Scientist: A phenylalanine on a beta strand stands out in this site on sulfate permease, the target of a 91-residue minibinder.

The target sequence is: MKVTSTFDVAVDRRTYFVTGQVFFASVTDLIEAFDLKESAKEVVIDLTHAHVWDDSAVAAIDKIVIKLRENGTVVRLHGLNAPSSHLIDKLAVHKQEGAKLSGH

The starting binder is: PSLFDQIAAIFDKYVEKLKTATKDEAREIMKDFASELRDLLKGKERYRVIIEEEYDGPYNLNVGFNLYEYEDPYTMKYIGEKKAYVKLKPQ

Modelled complex:
């Protein structure tokens, strides 16, 4: 599992490219690859070449999204394959209607 | 000097700082690089700079920039790039 990033200076947008297998054994490396203290205008997480295998991987992605959004950053996921998107939709807290509480 | 040469000189300055940096320090150094480029590019909106970062293990960092110029609102011409490899300090 590899994470690279680009930063588009003009639009204040960071894009993280996640490549490879994302599962319980790689989630620590995944989280550490992101600068969760960054307050860029926008962050895109590109998962086109990633395979999200389990609920630990979904939880790690969810944590990253929530943490970046706490900085006021607009966060988008891009390039999910159908199996990974389905799992993320079912388990991700940031997309569930019942999770809209204060502090969101 | 050309815009590319100006950006490359700034890049080289920040690469030197990276040679003695930890991972957390490297993140701040790269934000400072982006900020200095933003200031340089004020009034030069037809140019776009993309900064690239890649870790190969916990202490090996590949960094670079790509310079583009807009030919029209949706087409960018590649001008050039520069890359560097640095070994960061352990925490």
């Amino acid at each position: 599992m590899k994470v690279t990033s680009t930063f588009d200076v003009a639009v204040d947008r960071r894009t993280y490219f996640v490549t490879g297998q994302v599962f319980f054994a790689s989630v620590t490396d995944l989280i550490e690859a992101f600068d969760l203290k960054e307050s860029a205008k926008e962050v895109v997480i590109d998962l086109t070449h990633a395979h999200v295998w389990d609920d630990s991987a979904v939880a790690a992605i969810d944590k990253i999204v929530i943490k970046l959004r706490e900085n006021g950053t607009v966060v988008r996921l891009h390039g999910l394959n159908a199996p990974s998107s389905h799992l993320i939709d079912k388990l991700a807290v940031h997309k569930q209607e019942g999770a809209k509480l204060s502090g969101h | 000097p050309s815009l590319f040469d100006q950006i490359a000189a700034i890049f080289d300055k920040y690469v030197e700082k990276l040679k003695t940096a930890t991972k957390d320090e490297a993140r701040e150094i790269m934000k400072d690089f982006a900020s200095e480029l933003r200031d340089l590019l004020k009034g030069k909106e037809r140019y776009r700079v993309i900064i690239e970062e890649e870790y190969d293990g916990p202490y090996n960092l590949n960094v670079g920039f790509n310079l583009y110029e807009y030919e029209d609102p949706y087409t960018m011409k590649y001008i050039g790039e520069k890359k560097a490899y640095v070994k960061l300090k352990p925490q």

How do they meet?

Colleague: The binder's first strand pairs with the target's backbone at Ser5, Phe7 and Val9, while its second helix meets Phe7 and the acidic stretch around Asp35. Every structure and binding change here is computed rather than measured.

Scientist: In the first round, do K31L and R48H tend to improve or spoil binding?

Colleague: They are predicted to spoil it badly. Binder Lys31, on the second helix, forms a salt bridge with target Asp35, and binder Arg48, on the first strand, rests against target Ala10. The variant cannot be placed reliably. Leucine cannot keep that bridge, though either substitution could be responsible.

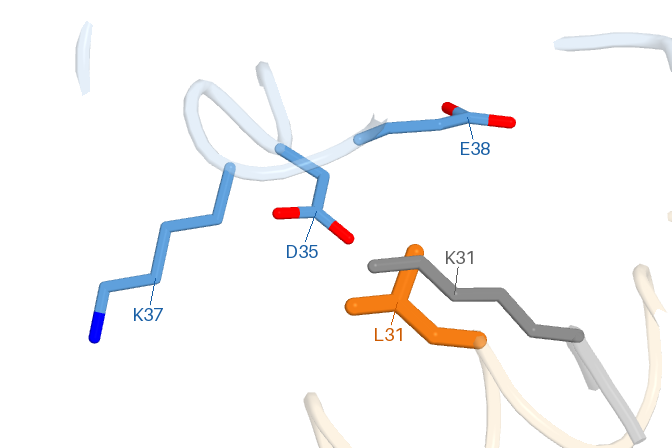
K31L is shown with target Asp35, Lys37 and Glu38, with the old side chain gray, the new one orange and target residues blue. In every panel, a dashed line is a polar contact in that particular model; the description keeps to bonds found in a majority of the models.

Scientist: What is your estimate for R38Y with I51S?

Colleague: Much weaker binding, by this estimate, and no dependable pose. Binder Arg38 only grazes the target, whereas Ile51 pairs backbones with target Phe7 and nestles against Phe7 and Val9. Small, polar serine plausibly leaves that hydrophobic patch uncovered, although the tyrosine may contribute.

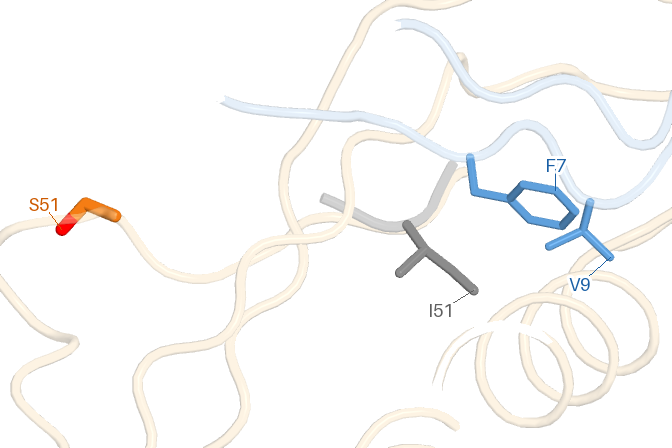
I51S is laid onto the earlier pose, beside target Phe7 and Val9.

Scientist: Is binding preserved, improved or reduced following R27K, R48M and I51E?

Colleague: Greatly reduced, in the prediction, and the new contacts are uncertain. Binder Arg27 originally hydrogen-bonds to the backbone of target Glu32 and Phe34. Both arginines change, and position 51 again loses its hydrophobic side chain, this time for a charge that is probably costly to bury.

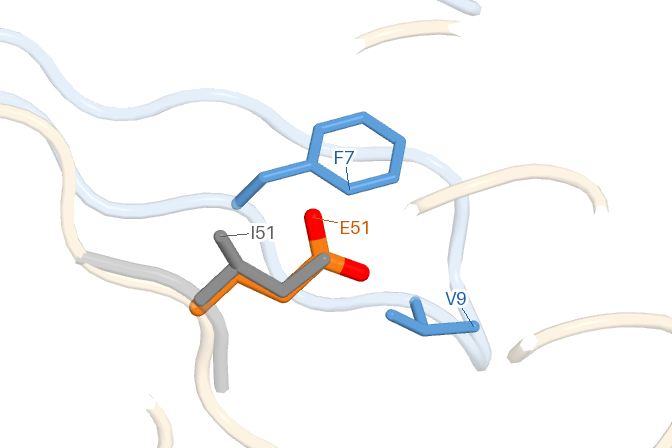
I51E is overlaid on the earlier pose, with target Phe7 and Val9.

Scientist: Does V49I tend to help or hurt?

Colleague: It helps predicted binding and becomes the running best. Like valine, binder Ile49 makes a backbone hydrogen bond and side-chain contact with target Val9. Its extra carbon may fit better, but the contacts show no clear gain, and binder Arg27 even loses its bond to target Phe34.

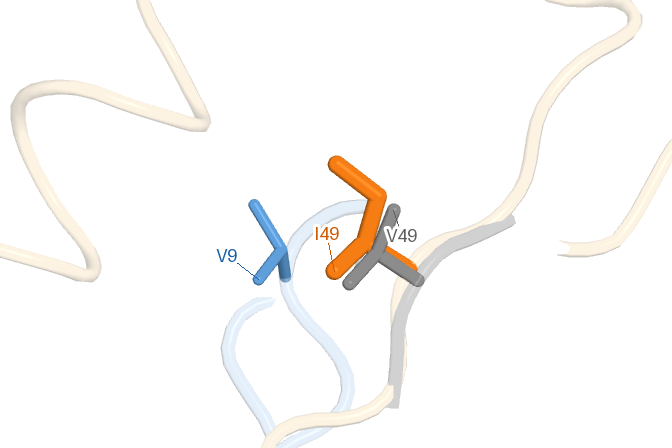
V49I is shown beside target Val9.

Scientist: Would L37T, R38G and E54D strengthen, weaken or preserve that design's binding?

Colleague: Preserve it, by this estimate, so they are not kept. Binder position 37 still brushes target Val9, and Asp54 retains glutamate's salt bridge to target Lys2 and contact with Thr4. Glycine removes the bridge that binder Arg38 makes to target Asp12 in the running best, suggesting it is dispensable.

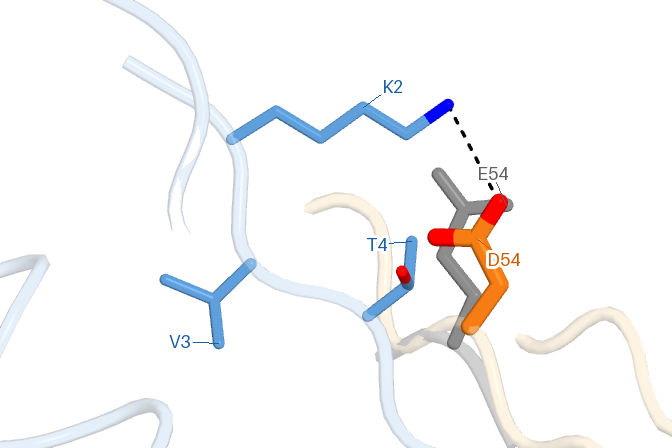
E54D is shown with target Lys2, Val3 and Thr4.

Scientist: How does binding fare following D24S?

Colleague: It is predicted to fall. Neither aspartate nor serine at this position in the binder's second helix touches the target steadily, so direct contacts do not explain the loss.

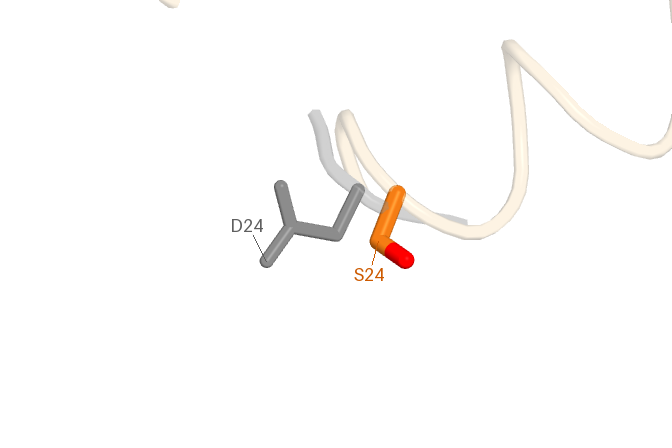
D24S is shown, with no target residue close enough to draw.

Scientist: Does A9K improve or spoil things?

Colleague: It seems to do neither in the model, and the running best stands. Binder position 9, in the first helix, makes no lasting target contact with either side chain.

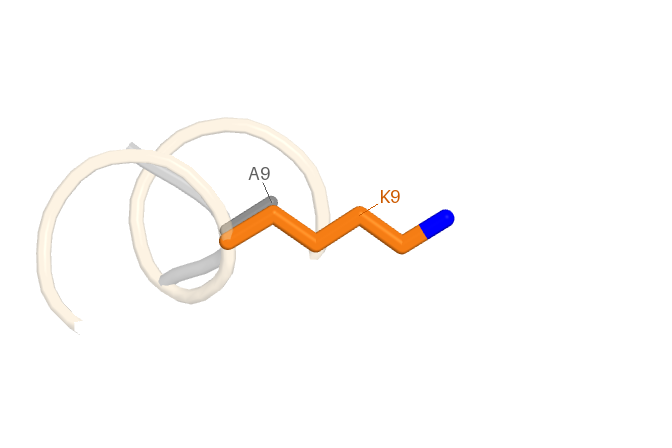
A9K is shown, with no target residue in drawing range.

Scientist: What do you expect from D24S with P90K?

Colleague: I expect weaker binding. Neither position engages the target before or after, including 90 in the binder's tail. The result resembles D24S alone, with no sign of rescue by the lysine.

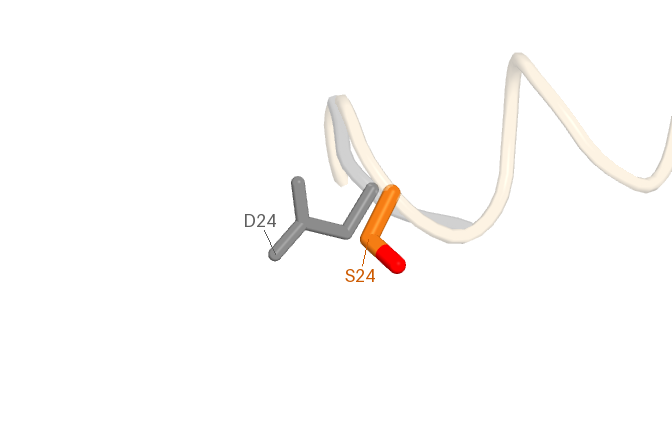
D24S appears without any nearby target residue.

Scientist: Is binding preserved, improved or reduced with R27N, R48H and E53R?

Colleague: Sharply reduced, as computed. Binder Glu53 forms a salt bridge with target Arg14. Arginine there keeps the backbone bond to target Ser5 and reaches Tyr16, but puts positive charge beside Arg14. Binder Asn27 loses the hydrogen bond to target Glu32, and His48 trades a salt bridge with target Asp8 for a hydrogen bond and packing. Repulsion is a plausible cause, but is not isolated.

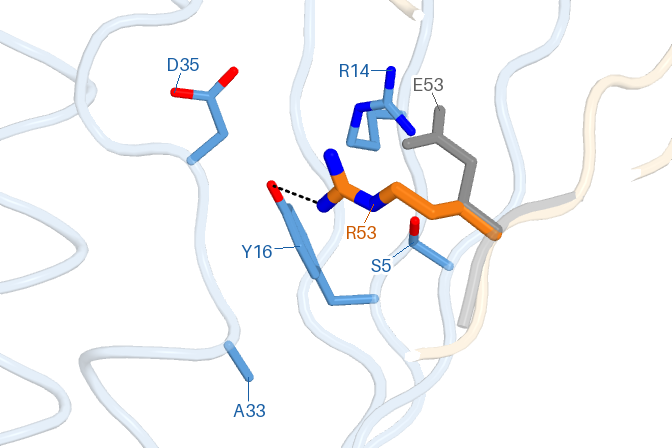
E53R is shown with target Ser5, Arg14, Tyr16, Ala33 and Asp35.

Scientist: Do L3I and D24S tend to help or hurt?

Colleague: They hurt predicted binding, though neither binder position has a steady target contact, old or new. Each round containing D24S fares worse, so Asp24 may support the binder's own structure.

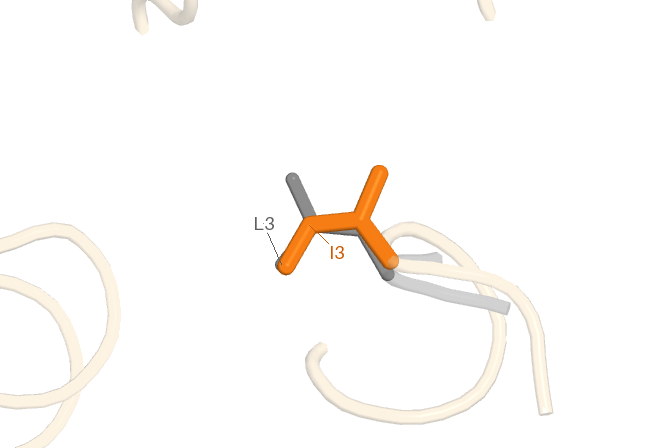
L3I is shown, with the target too distant to draw.

Scientist: What is your estimate for L37A with I51E?

Colleague: Far weaker binding is predicted, without a trustworthy pose. Binder Leu37 only skims target Val9, while Ile51 covers Phe7 and Val9. Every polar replacement of Ile51 accompanies a large loss, which suggests a need for hydrophobic packing, though none is tested alone.

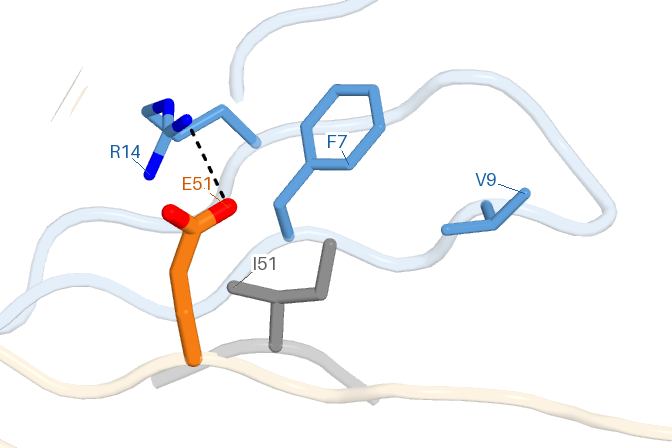
I51E is shown with target Phe7, Val9 and Arg14.

Scientist: What happens to binding following R27L and K31E?

Colleague: It drops steeply in the model. Binder Leu27 still lies against target Asp35 but cannot make arginine's hydrogen bond to Glu32. Binder Lys31 bridges to Asp35 and bonds to the backbone of target Lys37; glutamate loses both interactions and sets acid beside acid. This patch appears to prefer positive hydrogen-bond donors.

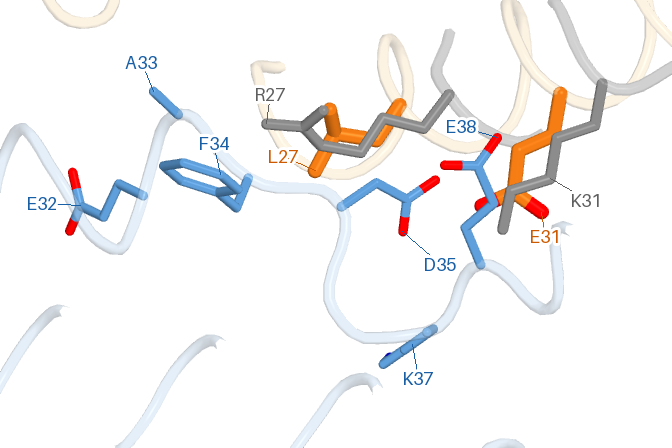
K31E and R27L are shown with target residues including Glu32, Asp35, Lys37 and Glu38.

Scientist: Do A9K and I49P improve or spoil binding?

Colleague: They improve it, by prediction, and both enter the running best. Binder Pro49 keeps isoleucine's packing and backbone bond with target Val9, presumably through its carbonyl, since proline has no amide hydrogen. Binder Leu37 now settles against Val9 too. A9K alone is neutral, which points to the proline, perhaps because its ring restrains the backbone in a suitable shape.

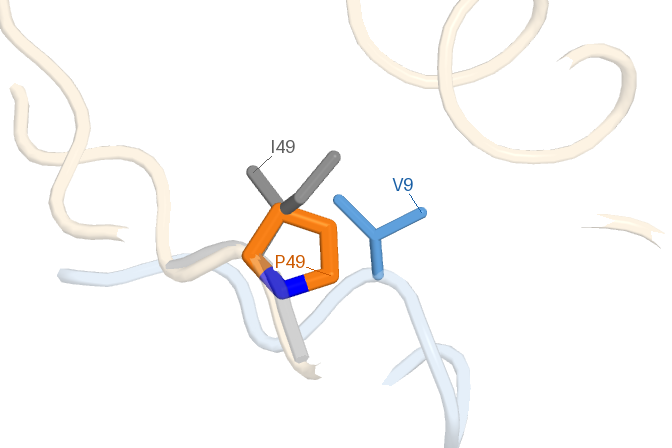
I49P is shown beside target Val9.

Scientist: Would P1S, L18S and E71K strengthen, weaken or preserve binding?

Colleague: Strengthen it, by this estimate, and all are carried forward. They lie at the binder's amino terminus, first helix and second strand, without steady target contacts before or after. Binder Glu54 also loses its bridge to target Lys2, so the contacts leave the gain unexplained.

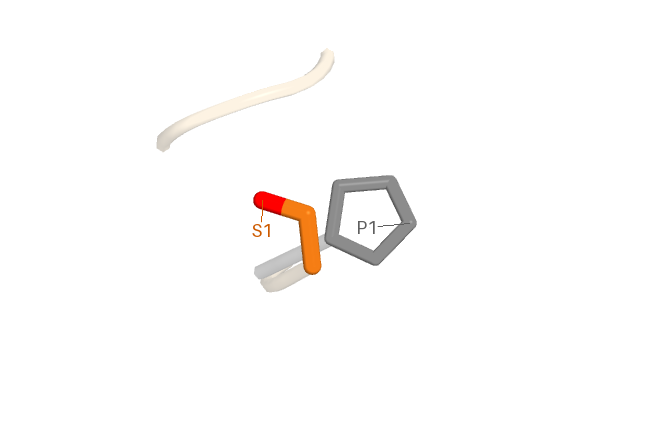
P1S is shown, with no target residue near enough to include.

Scientist: Is binding preserved, improved or reduced following K23A, R27I and E53L?

Colleague: Heavily reduced in the prediction, with no reliable placement. Binder Lys23 hardly reaches target Glu32, but Arg27 bonds to the backbone of target Ala33, and Glu53 bridges to target Arg14. Hydrophobic side chains can supply neither interaction, which may account for the loss.

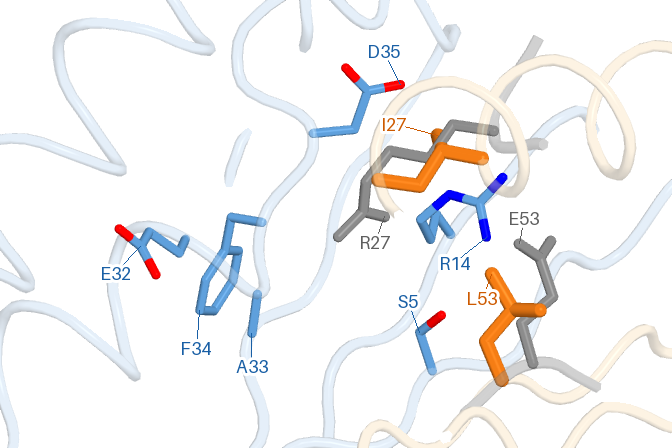
E53L and R27I are shown with target residues including Ser5, Arg14, Ala33 and Asp35.

Scientist: Does Y74D tend to help or hurt?

Colleague: It hurts modelled binding severely and leaves the pose uncertain. Tyr74 sits in a binder loop without steady target contact. Its ring might stabilize the fold, but the interface offers no explanation.

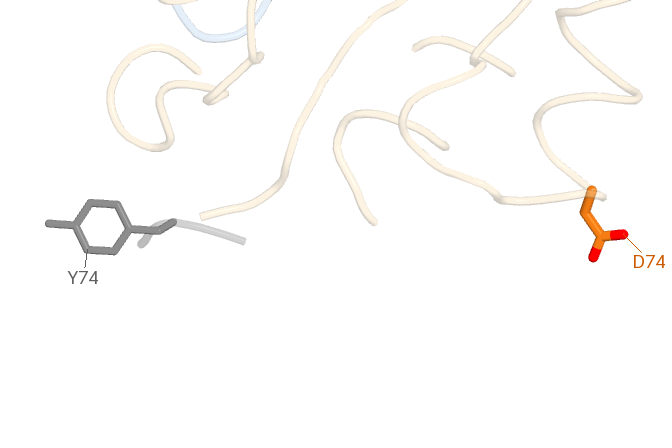
Y74D is laid onto the earlier pose, with no target residue close enough to draw.

Scientist: Which design is best overall?

Colleague: The one carrying P1S, A9K, L18S, V49P and E71K, which has a confidently modelled interface and is predicted to bind far better than the start.

Its sequence is: SSLFDQIAKIFDKYVEKSKTATKDEAREIMKDFASELRDLLKGKERYRPIIEEEYDGPYNLNVGFNLYEYKDPYTMKYIGEKKAYVKLKPQ

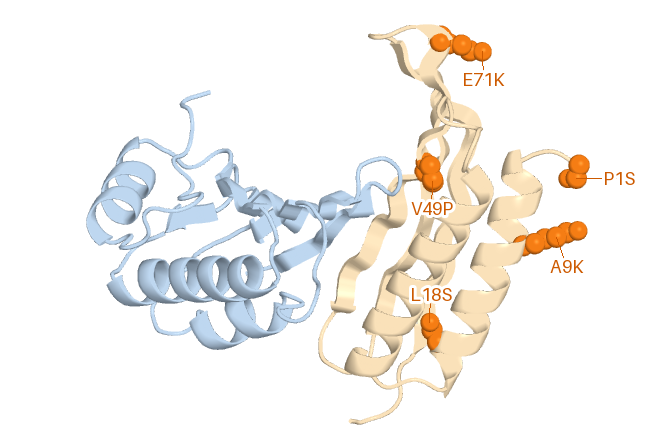
The final complex shows the target in pale blue and the binder in pale orange, with side chains changed from the start as orange spheres.

Scientist: What does this target want from a binder?

Colleague: The predictions favor a strand whose positions 49, 51 and 53 pair with target Val9, Phe7 and Ser5. They favor hydrophobic cover for Phe7 and Val9, supplied by binder Pro49, Ile51, Ala34 and Leu37. Around that patch they favor complementary charges: binder Arg27 and Lys31 near target Asp35, binder Arg48 near target Asp8, and binder Glu53 near target Arg14.

They disfavor polar residues at binder position 51 and removing or reversing those charges, though that evidence comes from combined substitutions. They also favor keeping binder Asp24 and Tyr74, even though neither steadily touches the target.